The surface we are looking at belongs to a DUF6673 domain-containing protein from Ruminococcus. It is mostly helical and rich in charged side chains, and an antibody Fv was modelled across it.

Here is the target: MSQKKWQINGKEFELDLTDADAVERYENAFEDMTDAEKLIPKDGKASERIRACCSLFEKLFDTIFGEGTSEQIFEGVPTSISAYEEIYLSFLDFAQAQFEADAKQRSARLAKYTPNRKQRRAKKK

And here is the starting binder: VH: QVQLVQSGAEVKKPGASVKVSCKAFGYTSKHDYVHWVRQAPGQGLEWVGWIDIRRGITRYAQKFQGRVTMTRDTSISTAYMELSRLRSDDTAVYYCARLSHSGGDLSGIYWGQGTMVTVSS VL: DIQMTQSPSSVSASVGDRVTIACQASQSIENYLNWYQQRPGKAPQLLIYKASRLASGVPSRFSGSGSGTDFTLTINSLQPEDFATYYCQQLYTAIFTFGGGTKLEIK

This is the structural model for those sequences.
């Protein structure tokens, strides 16, 4: 069974990437982040660019998990690109592991409907 | 849906300041942007700037830099634009436009009704 | 700075006509282009976003095309309610720029 709960900073957040509505939120969040990156000024104060970049991750998680979630995820985390990226990478690892585990589980469940070795050899002919 | 209600028309003398408000009713997100756009009589649309609701980060069109200040008060879902050292060519309808969160795009834009600001001696 | 040039500045057409409005960016804006409709005395309304995607509730007779620097808004089978001014607007940079507008008048 794939893990449906992402654990980060002593908290957990539920996401089931076999559910179509959850996948839609996931897909929309990444498209939104790509679009929002265009709005970050390329000039001006570096501190403002850092805060704007961190806001991209906050929006990503609020889109995936619901409004207010990013405040919990980033509680006590400095407004630092590297700190926010570590949390983002943790989420990406969780999502990837879920996709892989669910694919493996589906393969195993369907294996009983696969013809046995003798039957498969006869069909190749 | 989101409805934006702006403050009423203003008549100002040259050199004065004006502060226009834009209050949101309905569902809003801390990740929204509020844009300000003006339109002089018989003219096209002119972008003034934006403010992001989450952090209050602002961007102003170069023409208005130094004369405009955008703020927001999230507790009452209201954004503000203040324009100082007014002159007659600042006479325009000032619109707020809120980009709400909409999955995967910038399609969720809602406009206020506009605020007429008239600058005359 | 990115400049947006609309053409024509005005067009006169009849109900049922096909109308095209052009918008040209001074440099590539990929597909980050919006089209707005503004009726007299009203706020602008979004028609098309990301160059070609219809906004919610917009009739299918409206379509957008283009990428990079050259963009087109097309109205197929013009209706009386389409009598308005149309603006393009780039959203590729942190500085928003509107085109000069195209006034569509119905004969």
């Amino acid at each position: 069974m794939s893990q449906k709960k992402w654990q980060i900073n002593g908290k957990e957040f539920e996401l089931d990437l076999t559910d179509a509505d959850a996948v839609e939120r996931y897909e929309n969040a990444f498209e939104d982040m790509t679009d929002a990156e265009k709005l970050i000024p390329k000039d001006g104060k570096a501190s403002e660019r850092i805060r704007a970049c961190c806001s991209l991750f906050e929006k990503l998680f609020d889109t995936i998990f619901g409004e207010g979630t990013s405040e919990q995820i980033f509680e006590g985390v400095p407004t630092s690109i590297s700190a926010y990226e570590e949390i983002y990478l943790s989420f990406l690892d969780f999502a990837q592991a879920q996709f892989e585990a669910d694919a493996k589980q589906r393969s195993a469940r369907l294996a009983k409907y696969t013809p046995n070795r003798k039957q498969r050899r006869a069909k190749k002919k | 849906q989101v409805q934006l209600v702006q403050s009423g028309a203003e008549v100002k003398k040259p050199g004065a300041s004006v502060k226009v408000s834009c209050k949101a009713f309905g569902y809003t997100s801390k990740h929204d942007y509020v844009h300000w756009v003006r339109q002089a009589p018989g003219q096209g649309l002119e972008w003034v700037g934006w403010i992001d609701i989450r952090r209050g980060i602002t961007r102003y069109a170069q023409k208005f830099q130094g004369r405009v200040t955008m703020t927001r008060d999230t507790s009452i879902s209201t954004a503000y634009m203040e324009l100082s050292r007014l002159r007659s060519d600042d006479t325009a309808v000032y619109y707020c436009a809120r980009l709400s969160h909409s999955g995967g795009d910038l399609s969720g834009i809602y406009w206020g009704q506009g605020t007429m600001v008239t600058v005359s001696s | 700075d990115i400049q947006m040039t609309q053409s024509p500045s005005s067009v006169s057409a009849s109900v049922g006509d096909r109308v095209t409005i052009a918008c040209q960016a001074s440099q590539s804006i990929e597909n980050y282009l919006n089209w707005y409709q503004q009726r007299p005395g009203k706020a602008p309304q979004l028609l098309i976003y990301k160059a070609s995607r219809l906004a919610s509730g917009v009739p299918s007779r409206f379509s957008g095309s283009g990428s990079g620097t050259d963009f087109t808004l097309t109205i197929n089978s013009l209706q009386p309610e389409d009598f308005a001014t149309y603006y393009c607007q780039q959203l590729y940079t942190a500085i928003f720029t509107f085109g000069g507008g195209t006034k569509l008048e119905i004969k």

Every structure was predicted, and every effect came from comparing computed interfaces, with nothing measured. HC and LC mark the binder's heavy and light chains, residues without either label are the target's, and numbering runs sequentially along each chain.

## LC K50P

We begin with LC K50P, whose predicted complex was looser than the starting design's. The CDR-L2 lysine had formed salt bridges with E31 and D35. Proline has no charge to offer and constrains the backbone, either of which could explain the loss, though the variant could not be placed reliably.

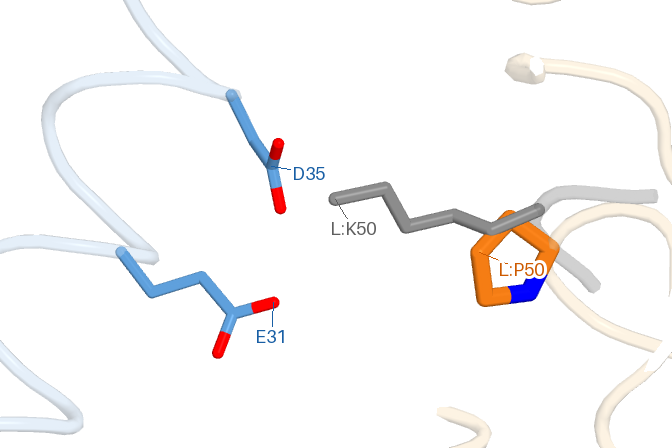
LC K50P is laid onto the earlier pose, with the old side chain gray, the new one orange, and target E31 and D35 blue. The close-ups each come from a single predicted structure, whose polar contacts are dashed; a bond that most other predictions lack is treated as absent in the text.

## HC H101F

With HC H101F, predicted affinity rose sharply, making this the current lead. The CDR-H3 histidine had rested against K59. Phenylalanine lay against D32, D35, A36 and L39, while its backbone hydrogen-bonded to K59. The nonpolar ring probably suited the hydrophobic patch at A36 and L39.

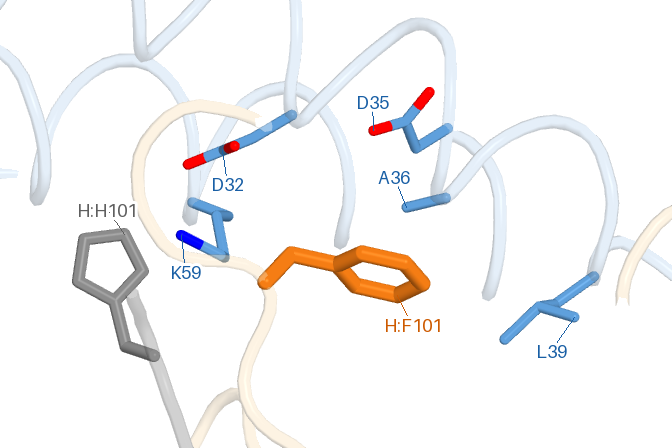
HC H101F appears with target D32, D35, A36, L39 and K59, the old binder laid onto the new pose.

## HC G104H

HC G104H rendered the binder less potent in the prediction and was dropped. The glycine had made no steady contact, whereas histidine hydrogen-bonded to N28 and D32. But neighbouring HC G103 lost its backbone bond to D32, suggesting that the added bulk disturbed CDR-H3.

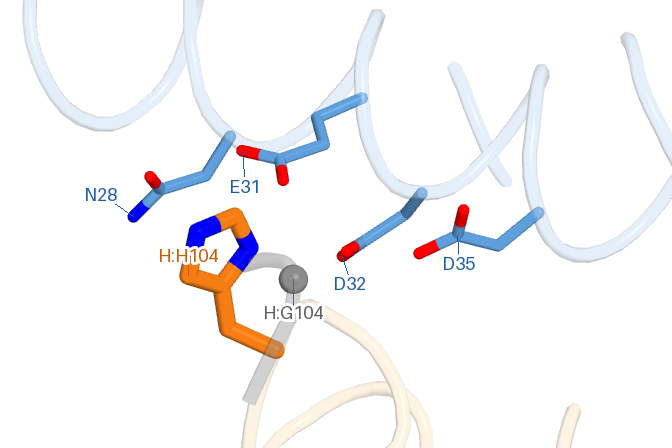
HC G104H is shown with target N28, E31, D32 and D35.

## HC T28K and HC S102N

The complex bearing HC T28K and HC S102N was likely no different from the current lead's, and neither mutation was kept. HC position 28, in CDR-H1, never engaged the target steadily, and HC position 102, in CDR-H3, only grazed D32 with either side chain.

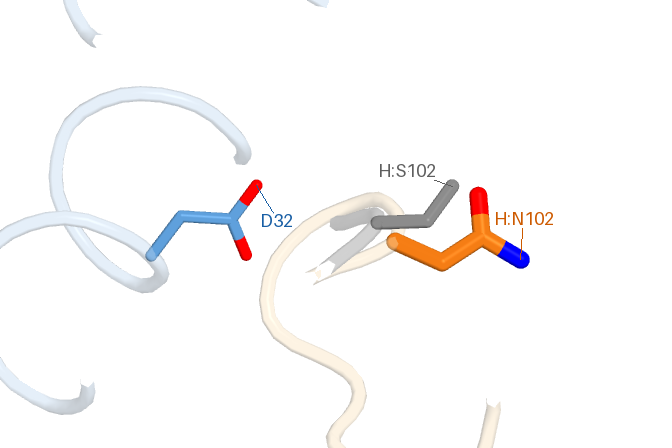
HC S102N is shown with target D32.

## HC F101R and LC F96V

For HC F101R with LC F96V, computed affinity fell far below the current lead's. Both phenylalanines, one in each chain's third CDR, had touched L39. Removing that nonpolar cover was plausibly costly, but no dependable pose emerged, and the two effects could not be separated.

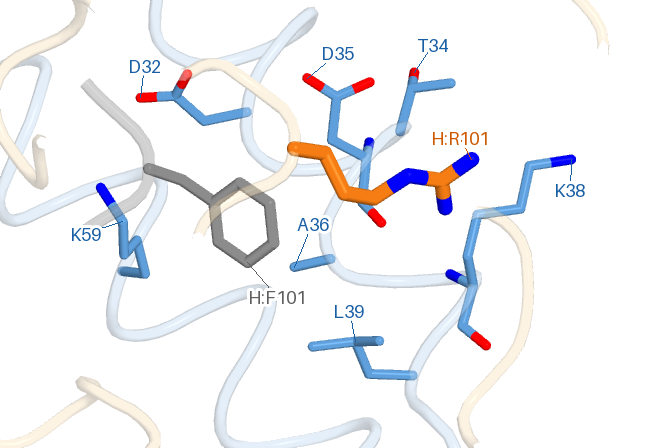
HC F101R is laid onto the earlier pose near target D32, D35, A36, L39 and K59.

## LC F96Y

LC F96Y made the modelled binder far less potent than the current lead. Tyrosine added just a hydroxyl to the ring that had leaned on L39. Perhaps that group lacked room or a polar partner, but without a trustworthy pose this remained a guess.

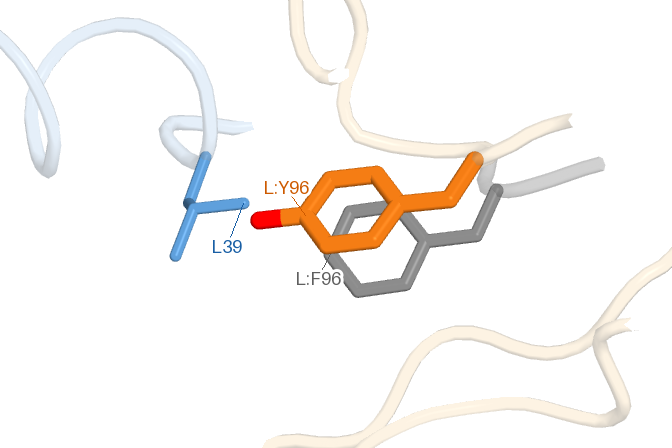
LC F96Y is shown with target L39.

## HC H31Q

With HC H31Q, the predicted complex was much looser than the current lead's. The CDR-H1 histidine had lain against E58 and K59 and hydrogen-bonded to D62. Glutamine can hydrogen-bond too, so the missing ring may have mattered, although the variant's placement was uncertain.

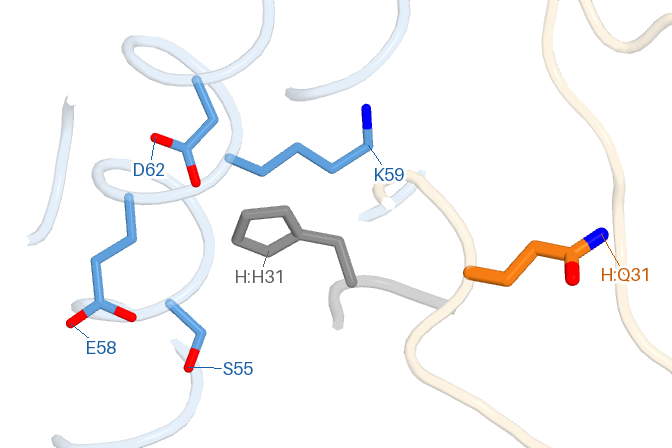
HC H31Q is laid onto the earlier pose near target S55, E58, K59 and D62.

## LC Y92N

The LC Y92N variant increased predicted affinity and became the current lead. In CDR-L3, tyrosine's packing against K38 gave way to a hydrogen bond, for which asparagine's amide oxygen is well suited. HC R59 also gained a salt bridge with E48 and a bond to the D43 backbone, so some benefit may have been indirect.

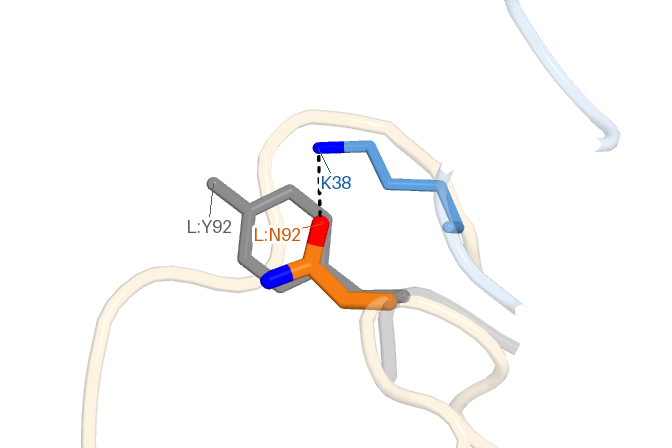
LC Y92N is shown with target K38.

## HC H31Y

HC H31Y left the modelled binder neither more nor less potent, and the current lead stood. Tyrosine preserved histidine's contacts, adding packing against D62 and a hydrogen bond to S70. Two losses may have offset this: the HC K30 salt bridge with D62, and the HC R55 bond to the R51 backbone.

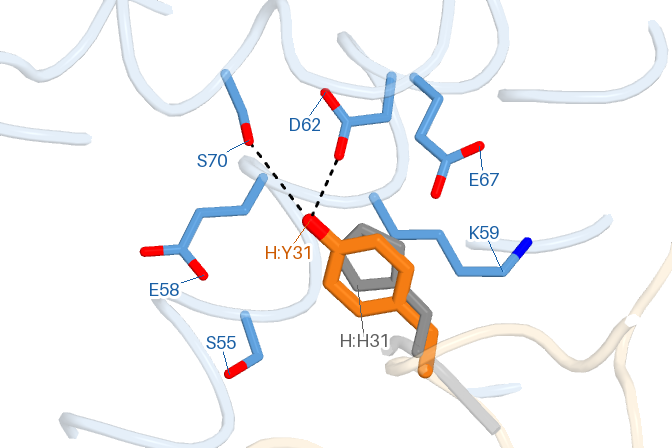
HC H31Y is shown with target E58, K59, D62 and S70.

## HC R59L

The complex with HC R59L was predicted to be about as tight as before, so arginine stayed. Leucine still touched P41 but gave up this CDR-H2 position's bonds to D43 and E48, while HC W50 gained contact with P41. Either those bonds contributed little or the new packing compensated.

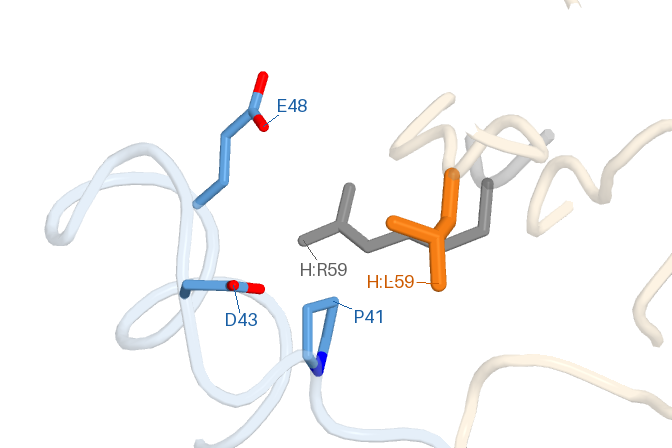
HC R59L is shown with target P41, D43 and E48.

## HC D52F

With HC D52F, computed affinity increased, and the variant took over as the current lead. The CDR-H2 aspartate had no consistent partner, whereas phenylalanine settled against S55. Adding packing and removing a negative charge near an acidic surface probably outweighed losing the HC K30 salt bridge with D62.

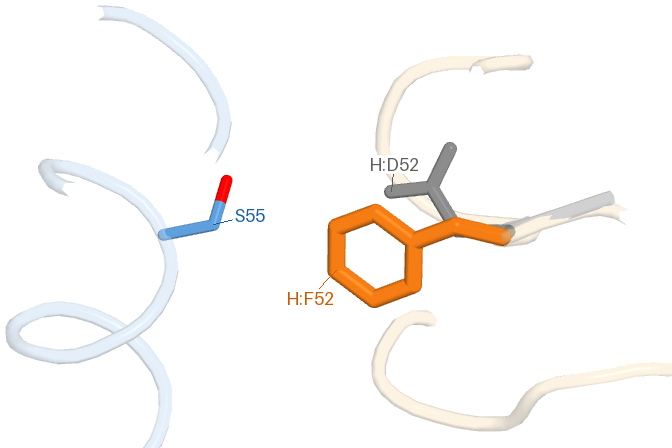
HC D52F is shown with target S55.

## HC R55D and LC N92Y

Together, HC R55D and LC N92Y rendered the binder far less potent in the prediction, and both were discarded. Despite their like charges, the CDR-H2 arginine had lain against R51 while bonding to S55 and E58. Aspartate merely brushed R51.

The LC reversion traded its K38 hydrogen bond for packing, and contacts from HC I57 to A52 and LC F96 to L39 disappeared. Both mutations may have contributed.

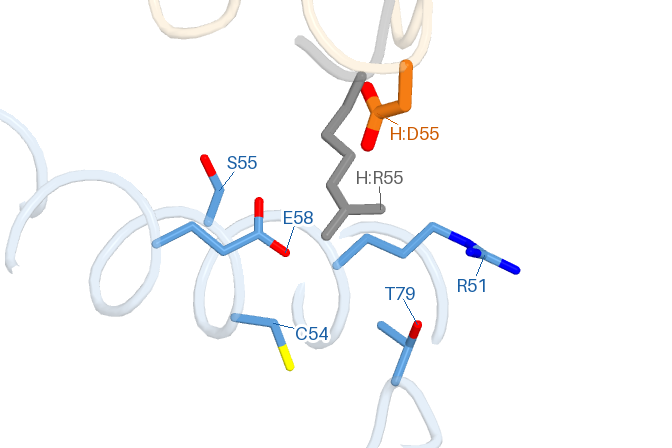
HC R55D is shown with target R51, S55 and E58.

## HC Y33S

The modelled complex bearing HC Y33S was far looser than the current lead's. The CDR-H1 tyrosine had covered L39, which serine apparently could not reach. Some contacts formed elsewhere, but HC F101 and HC G103 lost their backbone bonds to the target, suggesting that the ring also supported CDR-H3.

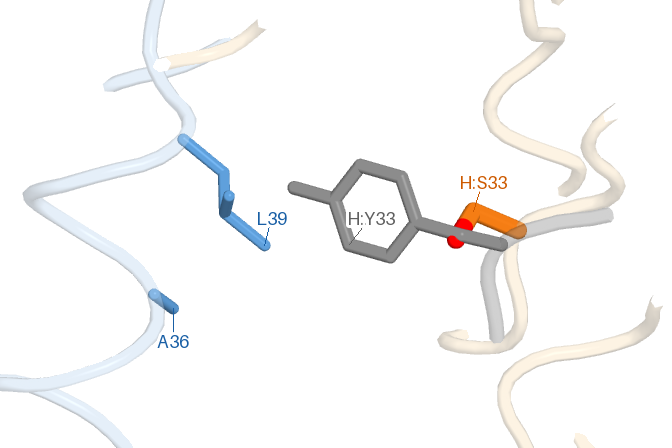
HC Y33S is shown with target A36 and L39.

## HC H31Y and HC R54Y

Combining HC H31Y with HC R54Y raised predicted affinity, and both entered the current lead. HC Y31 added packing against D62. In CDR-H2, HC Y54 exchanged arginine's salt bridge with E58 for a hydrogen bond and lay against S55 and E58. Since HC H31Y alone had been neutral in an earlier background, the gain probably involved HC Y54, alone or through the pairing.

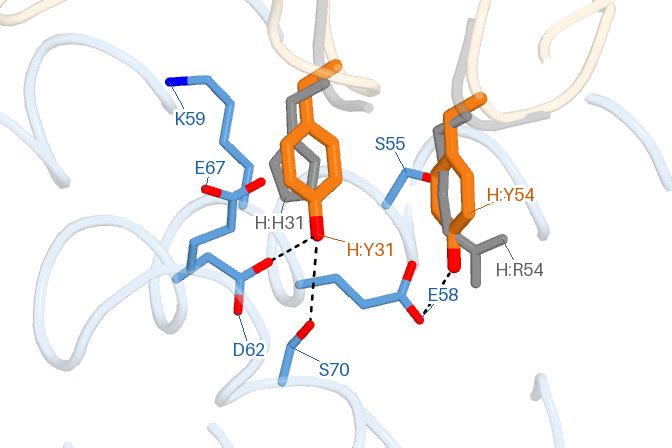
HC H31Y and HC R54Y are shown with target S55, E58, K59 and D62.

## HC Y33W and HC G103D

HC Y33W with HC G103D made the modelled binder less potent than the current lead. Tryptophan kept the contact with L39, but aspartate lost glycine's backbone bond to D32 and only skimmed N28 and D32. Repulsion between the acids was plausible, though neither mutation was tested alone.

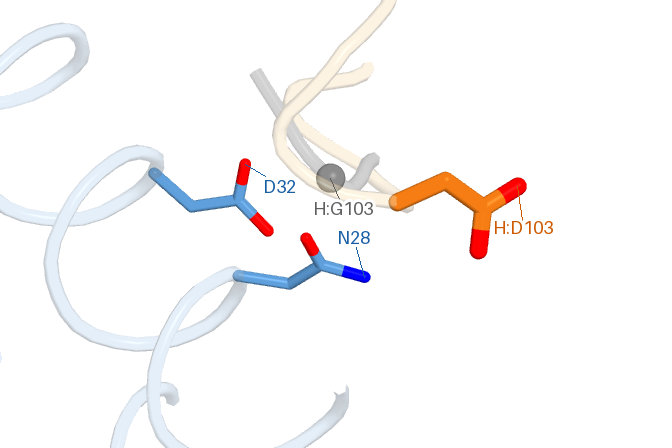
HC G103D is shown with target N28 and D32.

## HC Y31R

With HC Y31R, the predicted complex was much looser, so tyrosine stayed. Arginine still touched E58 and K59 and formed salt bridges with E58 and D62. However, packing against D62 vanished, as did that of HC Y54 against E58 and HC R55 against R51. Complementary charge apparently could not replace a ring here.

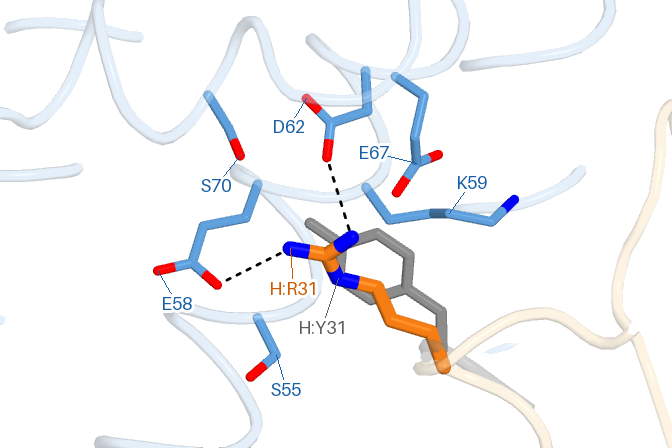
HC Y31R is shown with target S55, E58, K59 and D62.

## LC N92G

For LC N92G, computed affinity roughly matched that of the current lead, which was retained. Glycine lost the hydrogen bond and scarcely reached K38. Asparagine's earlier advantage may therefore have come mainly from removing the bulky tyrosine.

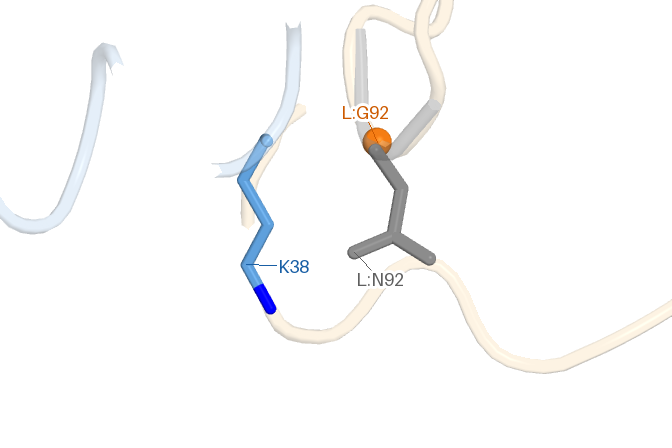
LC N92G is shown with target K38.

## What the predictions favored

The best design carried HC H31Y, HC D52F, HC R54Y, HC H101F and LC Y92N, and was predicted to bind far better than the start.

Here is its sequence: VH: QVQLVQSGAEVKKPGASVKVSCKAFGYTSKYDYVHWVRQAPGQGLEWVGWIFIYRGITRYAQKFQGRVTMTRDTSISTAYMELSRLRSDDTAVYYCARLSFSGGDLSGIYWGQGTMVTVSS VL: DIQMTQSPSSVSASVGDRVTIACQASQSIENYLNWYQQRPGKAPQLLIYKASRLASGVPSRFSGSGSGTDFTLTINSLQPEDFATYYCQQLNTAIFTFGGGTKLEIK

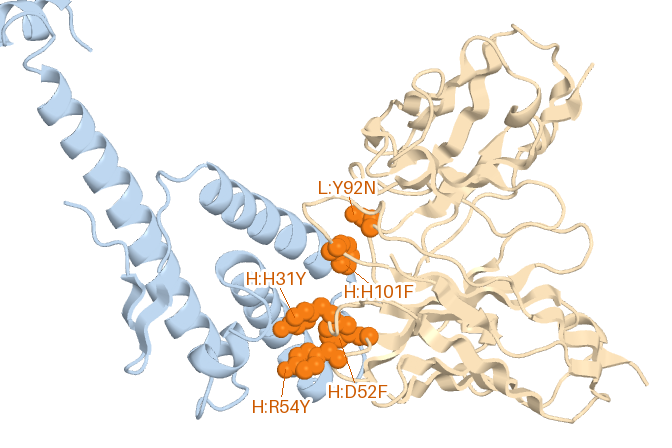
The final complex shows the target in pale blue, the binder in pale orange, and the side chains changed from the start as orange spheres.

So what did this target want? Despite its many charges, the predictions favored aromatic rings in two places: HC F101, HC Y33 and LC F96 around L39, and HC Y31, HC F52 and HC Y54 along the helix from S55 to D62. Histidine also served at HC position 31.

Around those rings, they favored keeping LC K50 opposite E31 and D35, and probably HC R55 opposite E58, with glycines in CDR-H3 near D32 and a small residue at LC position 92. The charge at HC position 59 appeared dispensable.

They argued against a hydroxyl on LC F96, added bulk at HC G104, and trading the interface rings for small or flexible polar side chains, even where that brought new salt bridges.